# Shaping a minibinder against a phage tail assembly protein

The target is a phage tail assembly protein from Micrococcales, possibly a single domain of it. Its binding site is a largely helical, hydrophobic surface bordered by charged residues.

Target sequence: MATRRTSEKPKYQVVDGKLHAQTPEGEIILPLRFKTKLIRAARDIKNGQGDELDQFFYIIDALGDFDTLAVIDELDFVEETTPLVMEFFKAFGEQQRATTGESRASSN

Starting binder, 83 residues: SLQAYKALKLIFEIMYNILKGPAEIRKELVEKMAKDPKVSEKEKEEAKESLDNFVEDVKDFGEFTEEILEEKKEALEEELAKQ

Predicted complex (target, then binder):
Amino acid sequence: MATRRTSEKPKYQVVDGKLHAQTPEGEIILPLRFKTKLIRAARDIKNGQGDELDQFFYIIDALGDFDTLAVIDELDFVEETTPLVMEFFKAFGEQQRATTGESRASSN
Amino acid sequence: SLQAYKALKLIFEIMYNILKGPAEIRKELVEKMAKDPKVSEKEKEEAKESLDNFVEDVKDFGEFTEEILEEKKEALEEELAKQ
Repeated sequence: MATRRTSEKPKYQVVDGKLHAQTPEGEIILPLRFKTKLIRAARDIKNGQGDELDQFFYIIDALGDFDTLAVIDELDFVEETTPLVMEFFKAFGEQQRATTGESRASSN
Repeated sequence: SLQAYKALKLIFEIMYNILKGPAEIRKELVEKMAKDPKVSEKEKEEAKESLDNFVEDVKDFGEFTEEILEEKKEALEEELAKQ
């Protein structure tokens, strides 16, 4: 038996409604819920000022709790942070698509 | 519900739009590297490929969210038709 495995954890994986990301600074876990602070952030961006990069950071602040954001702050912006945010957006969308399927099944 | 659909649409629009900032940063870095004689040709090529992949991912994300919104809209219309 080859129990001396190499680490086979995917860099990104959705588990129980949360995005798990493996980074050089450790594992980051981001809930994919429709949280009030995410909606508030999006609404504030619509009404506020700043360029798209300013708004990108504003959304990051809404993604997770304080401890999670501290890990994100240590990541390379180009190689780690922007791919992480992209994967979060994709996973969030997939979660929303899945709830459409459940809603339609319940309505039958 | 209509409120949930509107909230999701707003969020997807913001998500797509704010990815322009990181894309611009990556583009500026690739352009700077292209002019730097200290950067190897391999490094320039890898940076350009990384940028192209990111730009493609942003486009794919936009299409993905449009599909989701269409599906949500159809489901909402079906619910209203049952009233």

The binder's first helix lays nonpolar side chains against target residues including Phe34, Ile59, Phe89 and Phe92. Its second helix follows the target from Thr82 to Arg104.

Every structure and binding outcome here is predicted, and none is measured. Each mutant is made from, and compared with, the best design so far, called the reference.

## Ala4Met + Leu10Asp

Q: Would Ala4Met + Leu10Asp give a firmer hold on the target?

A: No, the predicted hold is about the same, and the reference stays. On the first helix, Met4 reaches target Phe34. Asp10 trades leucine's contacts with target Ala42 and Arg43 for a salt bridge to Lys46, so gains and losses may cancel.

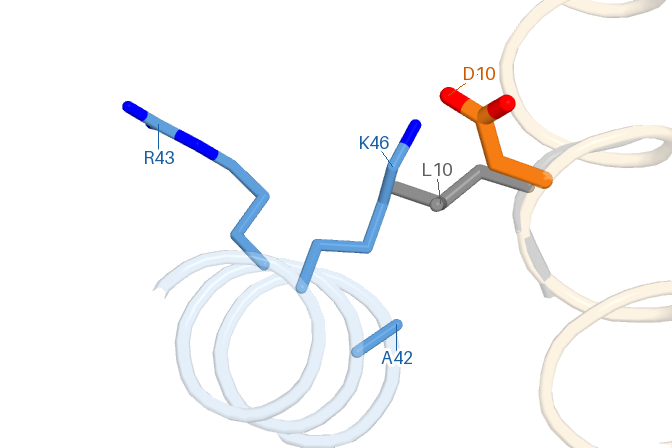
Leu10Asp beside target Ala42, Arg43 and Lys46, with the old side chain gray, the new one orange and target residues blue. The close-ups each come from a single predicted structure, whose polar contacts are dashed; the description keeps to bonds found in a majority of the models.

## Glu24Arg

Q: Which way does binding move with Glu24Arg?

A: Upward: predicted binding improves, and this mutant becomes the reference. Glu24, on the first helix, has no steady partner, whereas arginine forms a salt bridge with target Asp51. A positive charge probably suits this acidic edge, which includes target Glu52.

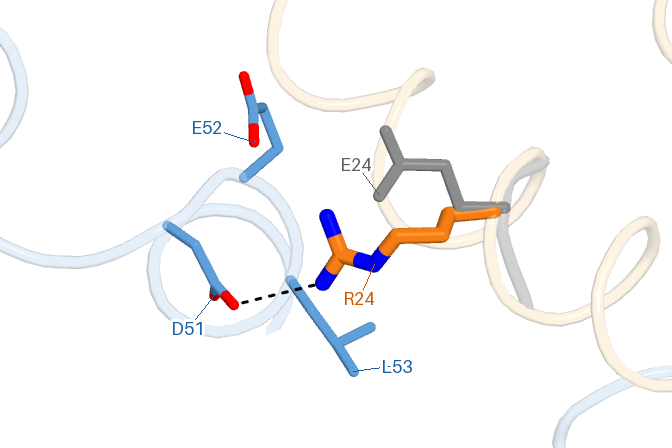
Glu24Arg with target Asp51, Glu52 and Leu53.

## Ala4Met + Ala7Asp

Q: What is the net effect of Ala4Met + Ala7Asp?

A: A predicted gain in binding, so both mutations carry forward. Met4, like the alanines replaced, only grazes target Phe34. Asp7 rests against target Phe34 and Ile39 and forms a salt bridge with Arg43. That makes Asp7 the likelier contributor, although it is not tested alone.

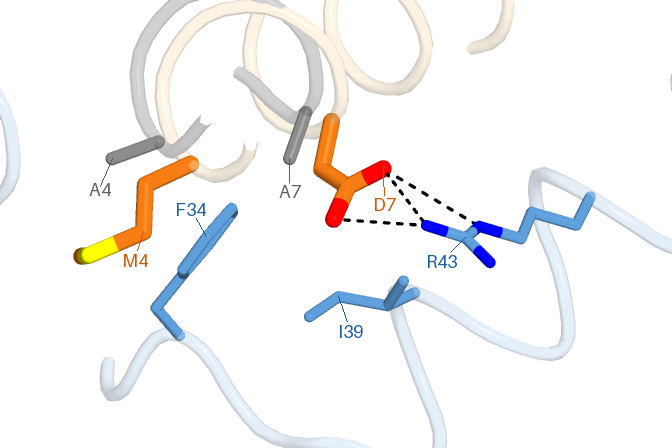
Ala4Met + Ala7Asp with target Phe34, Ile39 and Arg43.

## Ile11Gln + Phe61Leu

Q: Is Ile11Gln + Phe61Leu worth keeping?

A: No, predicted binding declines sharply. Gln11 keeps target Phe34 and Phe92 but loses Leu38 and Ile39, and binder Asp7 loses its salt bridge. On the second helix, Leu61 exchanges target Lys90 for Met86. A polar amide among hydrophobic residues is plausibly costly, but either mutation could contribute.

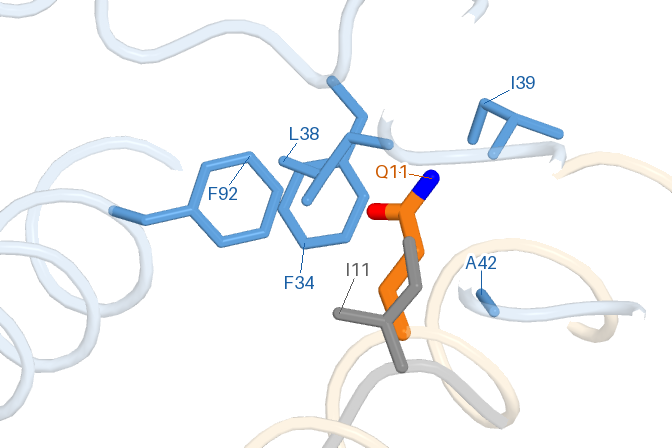
Ile11Gln with target Phe34, Leu38, Ile39, Ala42 and Phe92.

## Ile68Tyr + Glu78Trp

Q: Would Ile68Tyr + Glu78Trp make the binder better?

A: Probably not; the prediction is far worse. On the second helix, Ile68 lies against target Gly93 and Arg97. Tyrosine leaves Gly93 and hydrogen-bonds to target Thr100 and the Gln96 backbone. Trp78 forfeits the salt bridge to target Arg104, and binder Glu67 loses its bridge to Arg97. The lost charge pairs may outweigh the new bonds.

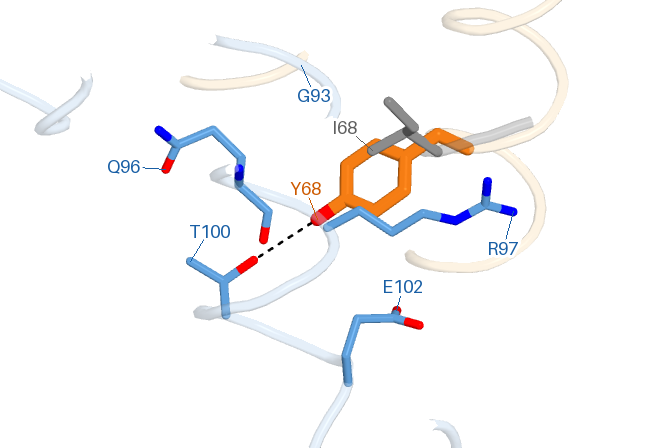
Ile68Tyr with target Gly93, Gln96, Arg97, Thr100 and Glu102.

## Ile14Leu + Glu74Gln

Q: Can Ile14Leu + Glu74Gln out-bind the reference?

A: No, it is predicted to fall short. Leu14, on the first helix, still meets target Ala42 and Ile45 but misses Ile59. Binder position 74 has no steady contact either way, which suggests that leucine's different branching is the problem.

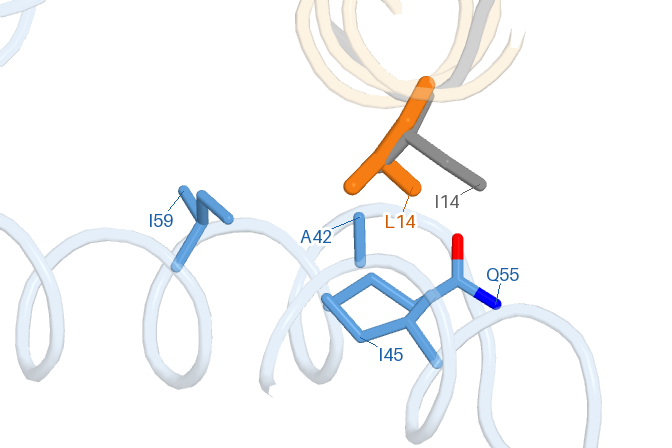
Ile14Leu with target Ala42, Ile45, Gln55 and Ile59.

## Phe61Val

Q: With Phe61Val, would the binder hold on more firmly?

A: No, it is predicted to hold far less firmly. Valine keeps target Lys90 and picks up Met86, but loses Phe89. This mutation stands alone, and the likely explanation is that a short side chain cannot replace the contact between aromatic rings.

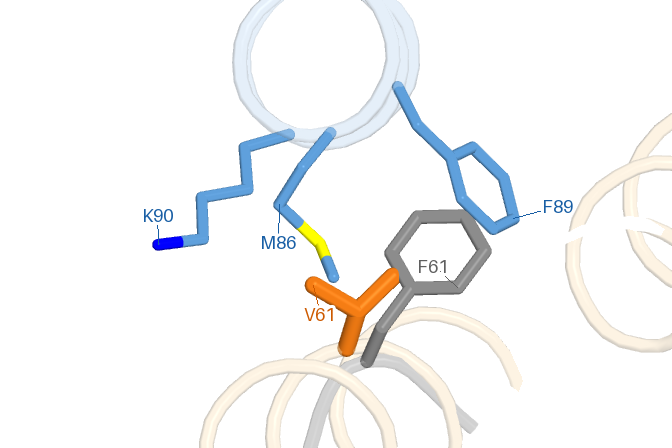
Phe61Val with target Met86, Phe89 and Lys90.

## Ile25Glu + Phe64Ile

Q: In which direction does Ile25Glu + Phe64Ile take binding?

A: Steeply downward, in the prediction. Ile25, on the first helix, nestles against target Leu53 and Phe77, while glutamate merely brushes Leu53. Phe64, on the second, covers target Lys90, Gly93, Glu94 and Arg97, while isoleucine only skims Glu94 and Arg97. Both helices lose packing, so either change could be responsible.

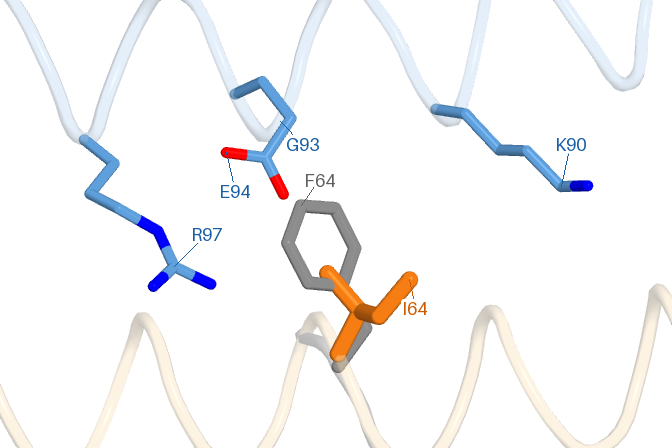
Phe64Ile with target Lys90, Gly93, Glu94 and Arg97.

## Arg24Asn + Phe61Leu

Q: What does Arg24Asn + Phe61Leu do on balance?

A: It gives a net loss in predicted binding. Arg24 pairs with target Asp51 and Glu52 in the reference, and the shorter, neutral asparagine engages neither. Leu61 here retains target Phe89 and Lys90. The missing salt bridges are a plausible cause, though losing the ring may also matter.

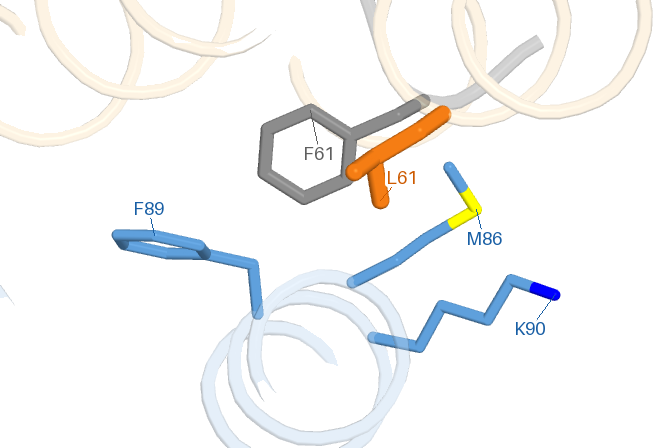
Phe61Leu with target Met86, Phe89 and Lys90.

## Phe54Asn + Glu71Ser

Q: Does Phe54Asn + Glu71Ser earn a place in the design?

A: No, computed binding declines greatly. On the second helix, Asn54 gives up a faint contact with target Met86, and Ser71 gives up a salt bridge to Arg97. The whole binder also shifts, shedding first-helix contacts. Either original residue may help set its orientation.

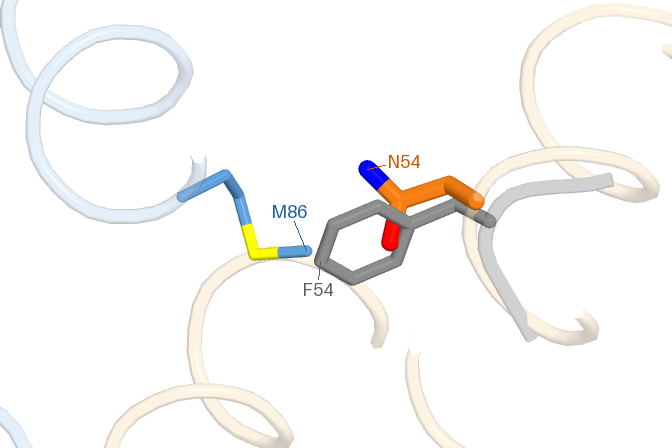
Phe54Asn near target Met86, with the old binder laid onto the new pose.

## Leu10Arg + Glu79Leu

Q: Would Leu10Arg + Glu79Leu improve the binder?

A: Probably not; it is predicted to be far worse. The mutant cannot be placed reliably on the target, so its contacts are unknown. In the reference, Glu79 has no steady partner, while Leu10 touches target Ala42, Arg43 and Lys46. Charge repulsion at position 10 is a reasonable guess, consistent with aspartate being tolerated earlier.

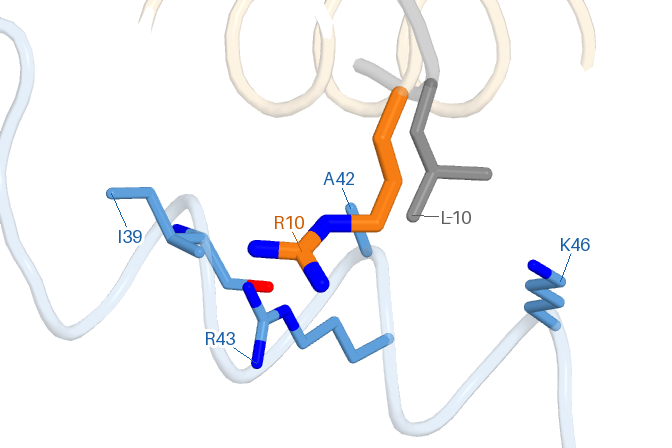
Leu10Arg laid onto the earlier design's pose, with target Ile39, Ala42, Arg43 and Lys46.

## Lys20Arg + Leu29Trp

Q: Can Lys20Arg + Leu29Trp beat the reference?

A: No, its modelled binding falls short. Arg20 adds a salt bridge to target Glu52, which lysine already touches. However, Trp29 loses leucine's contact with target Val78, and binder Asp7 loses its bridge to Arg43. Tryptophan may fit poorly on this part of the first helix, but its effect is not isolated.

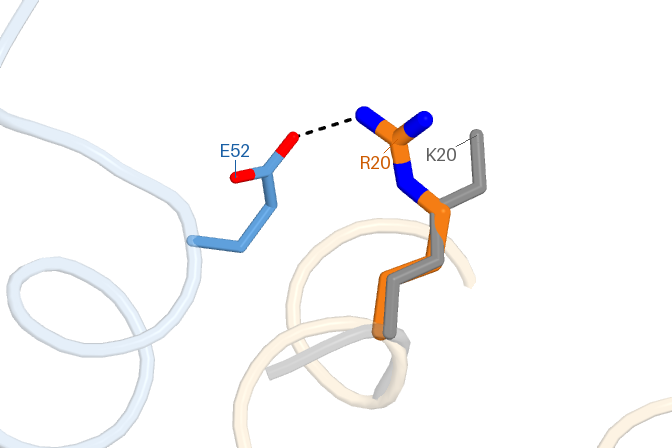
Lys20Arg with target Glu52.

## Leu8Ile + Phe61Met

Q: Would Leu8Ile + Phe61Met tighten the binder's grip?

A: No, the predicted grip is much weaker. On the first helix, Ile8 keeps target Phe34 and Gln96 but loses Phe92, as does binder Met15. Met61 retains target Phe89 and Lys90 and adds Met86. Looser packing around Phe92, the missing ring, or both could explain the drop.

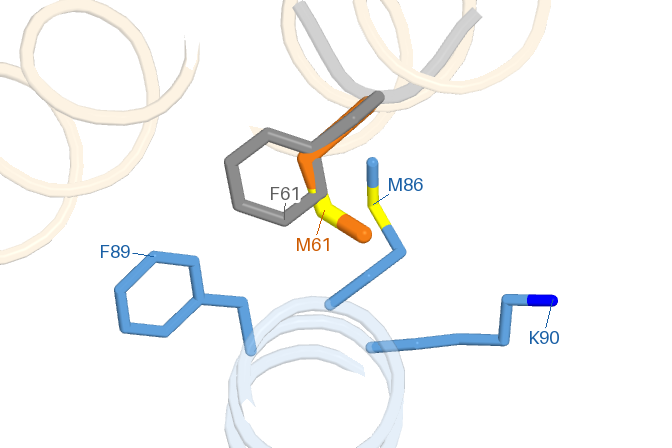
Phe61Met with target Met86, Phe89 and Lys90.

## Pro22Val + Glu79Arg

Q: Which way does Pro22Val + Glu79Arg move binding?

A: Neither way: predicted binding is about the same, and the reference stays. Val22, on the first helix, keeps target Phe77 and Thr82 but loses Phe56, while binder position 79 still lacks a steady partner. Contacts gained around target Thr82 may offset those lost elsewhere.

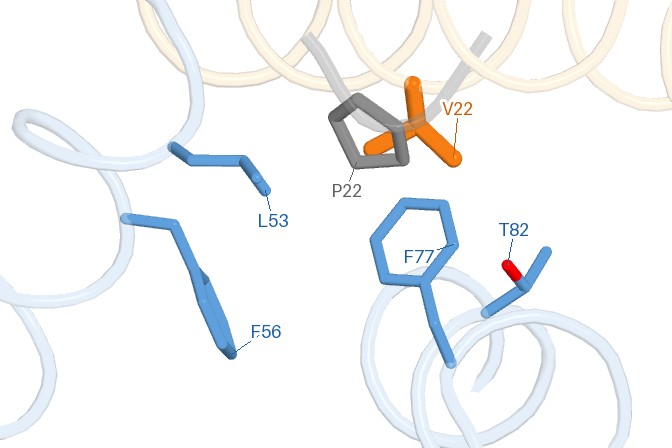
Pro22Val with target Leu53, Phe56, Phe77 and Thr82.

## Ile11Val + Arg26Trp

Q: What is the net effect of Ile11Val + Arg26Trp?

A: A gain in predicted binding, making this the reference. Val11 loses target Ile39 but keeps Phe34, Leu38 and Phe92 and, unlike glutamine, stays nonpolar. Further along the first helix, Arg26 hydrogen-bonds to target Thr82 and the Val78 backbone, whereas tryptophan lies against both residues. Binder Asp57 also gains a salt bridge to target Lys90. The ring's broad surface may help, but neither mutation can be credited alone.

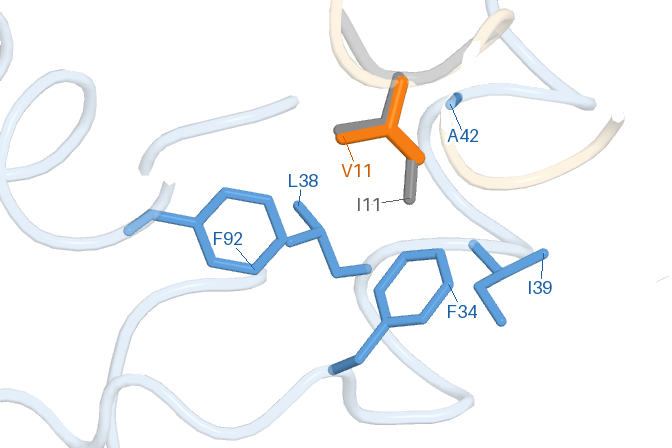
Ile11Val with target Phe34, Leu38, Ile39, Ala42 and Phe92.

## Ile14Trp

Q: Is Ile14Trp worth adopting?

A: No, predicted binding declines steeply. Tryptophan keeps target Ala42, Ile45 and Ile59 and adds Leu38 and Ala41, while binder Val11 loses Leu38. The contacts alone do not explain so large a drop. Together with the leucine mutant, it suggests that this spot suits isoleucine's particular shape.

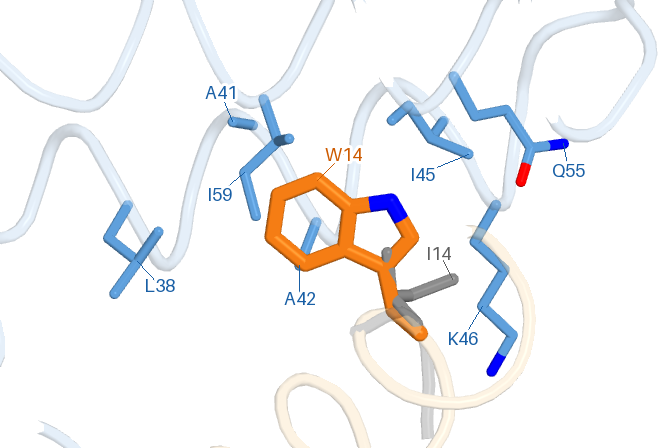
Ile14Trp with target Leu38, Ala41, Ala42, Ile45, Lys46, Gln55 and Ile59.

## The final design and what the target wants

The best design carries Ala4Met + Ala7Asp + Ile11Val + Glu24Arg + Arg26Trp. It is predicted to bind far better than the starting design, and its interface is modelled with confidence.

Final sequence: SLQMYKDLKLVFEIMYNILKGPARIWKELVEKMAKDPKVSEKEKEEAKESLDNFVEDVKDFGEFTEEILEEKKEALEEELAKQ

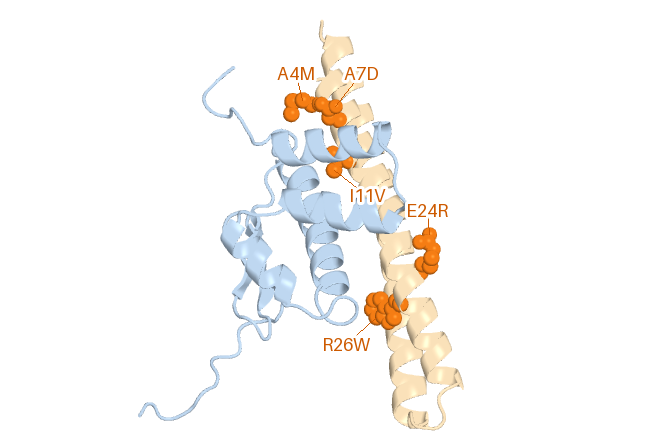
The final complex, with the target pale blue, the binder pale orange and side chains that differ from the start as orange spheres.

The predictions favor a closely fitted hydrophobic face. On the binder's first helix, Leu8, Val11, Phe12, Ile14, Met15, Ile18 and Leu19 cover the region around target Phe34, Ile59, Phe89 and Phe92. Binder Ile25, Trp26 and Leu29 extend that face toward target Phe77 and Val78. On the second helix, aromatic rings are favored at position 61, against target Phe89, and probably at 64, over Gly93.

Around the rim, the predictions favor complementary charges: binder Asp7 with target Arg43, binder Arg24 near target Asp51 and Glu52, binder Asp57 with target Lys90, and binder Glu67 and Glu71 with target Arg97.

The clearest things to avoid in the binder are valine at 61 and tryptophan at 14, each tested alone. Paired mutations argue more tentatively against polar residues at 11, 25 or 54, a positive charge at 10, extra bulk at 29 or 68, and removing charges that form salt bridges.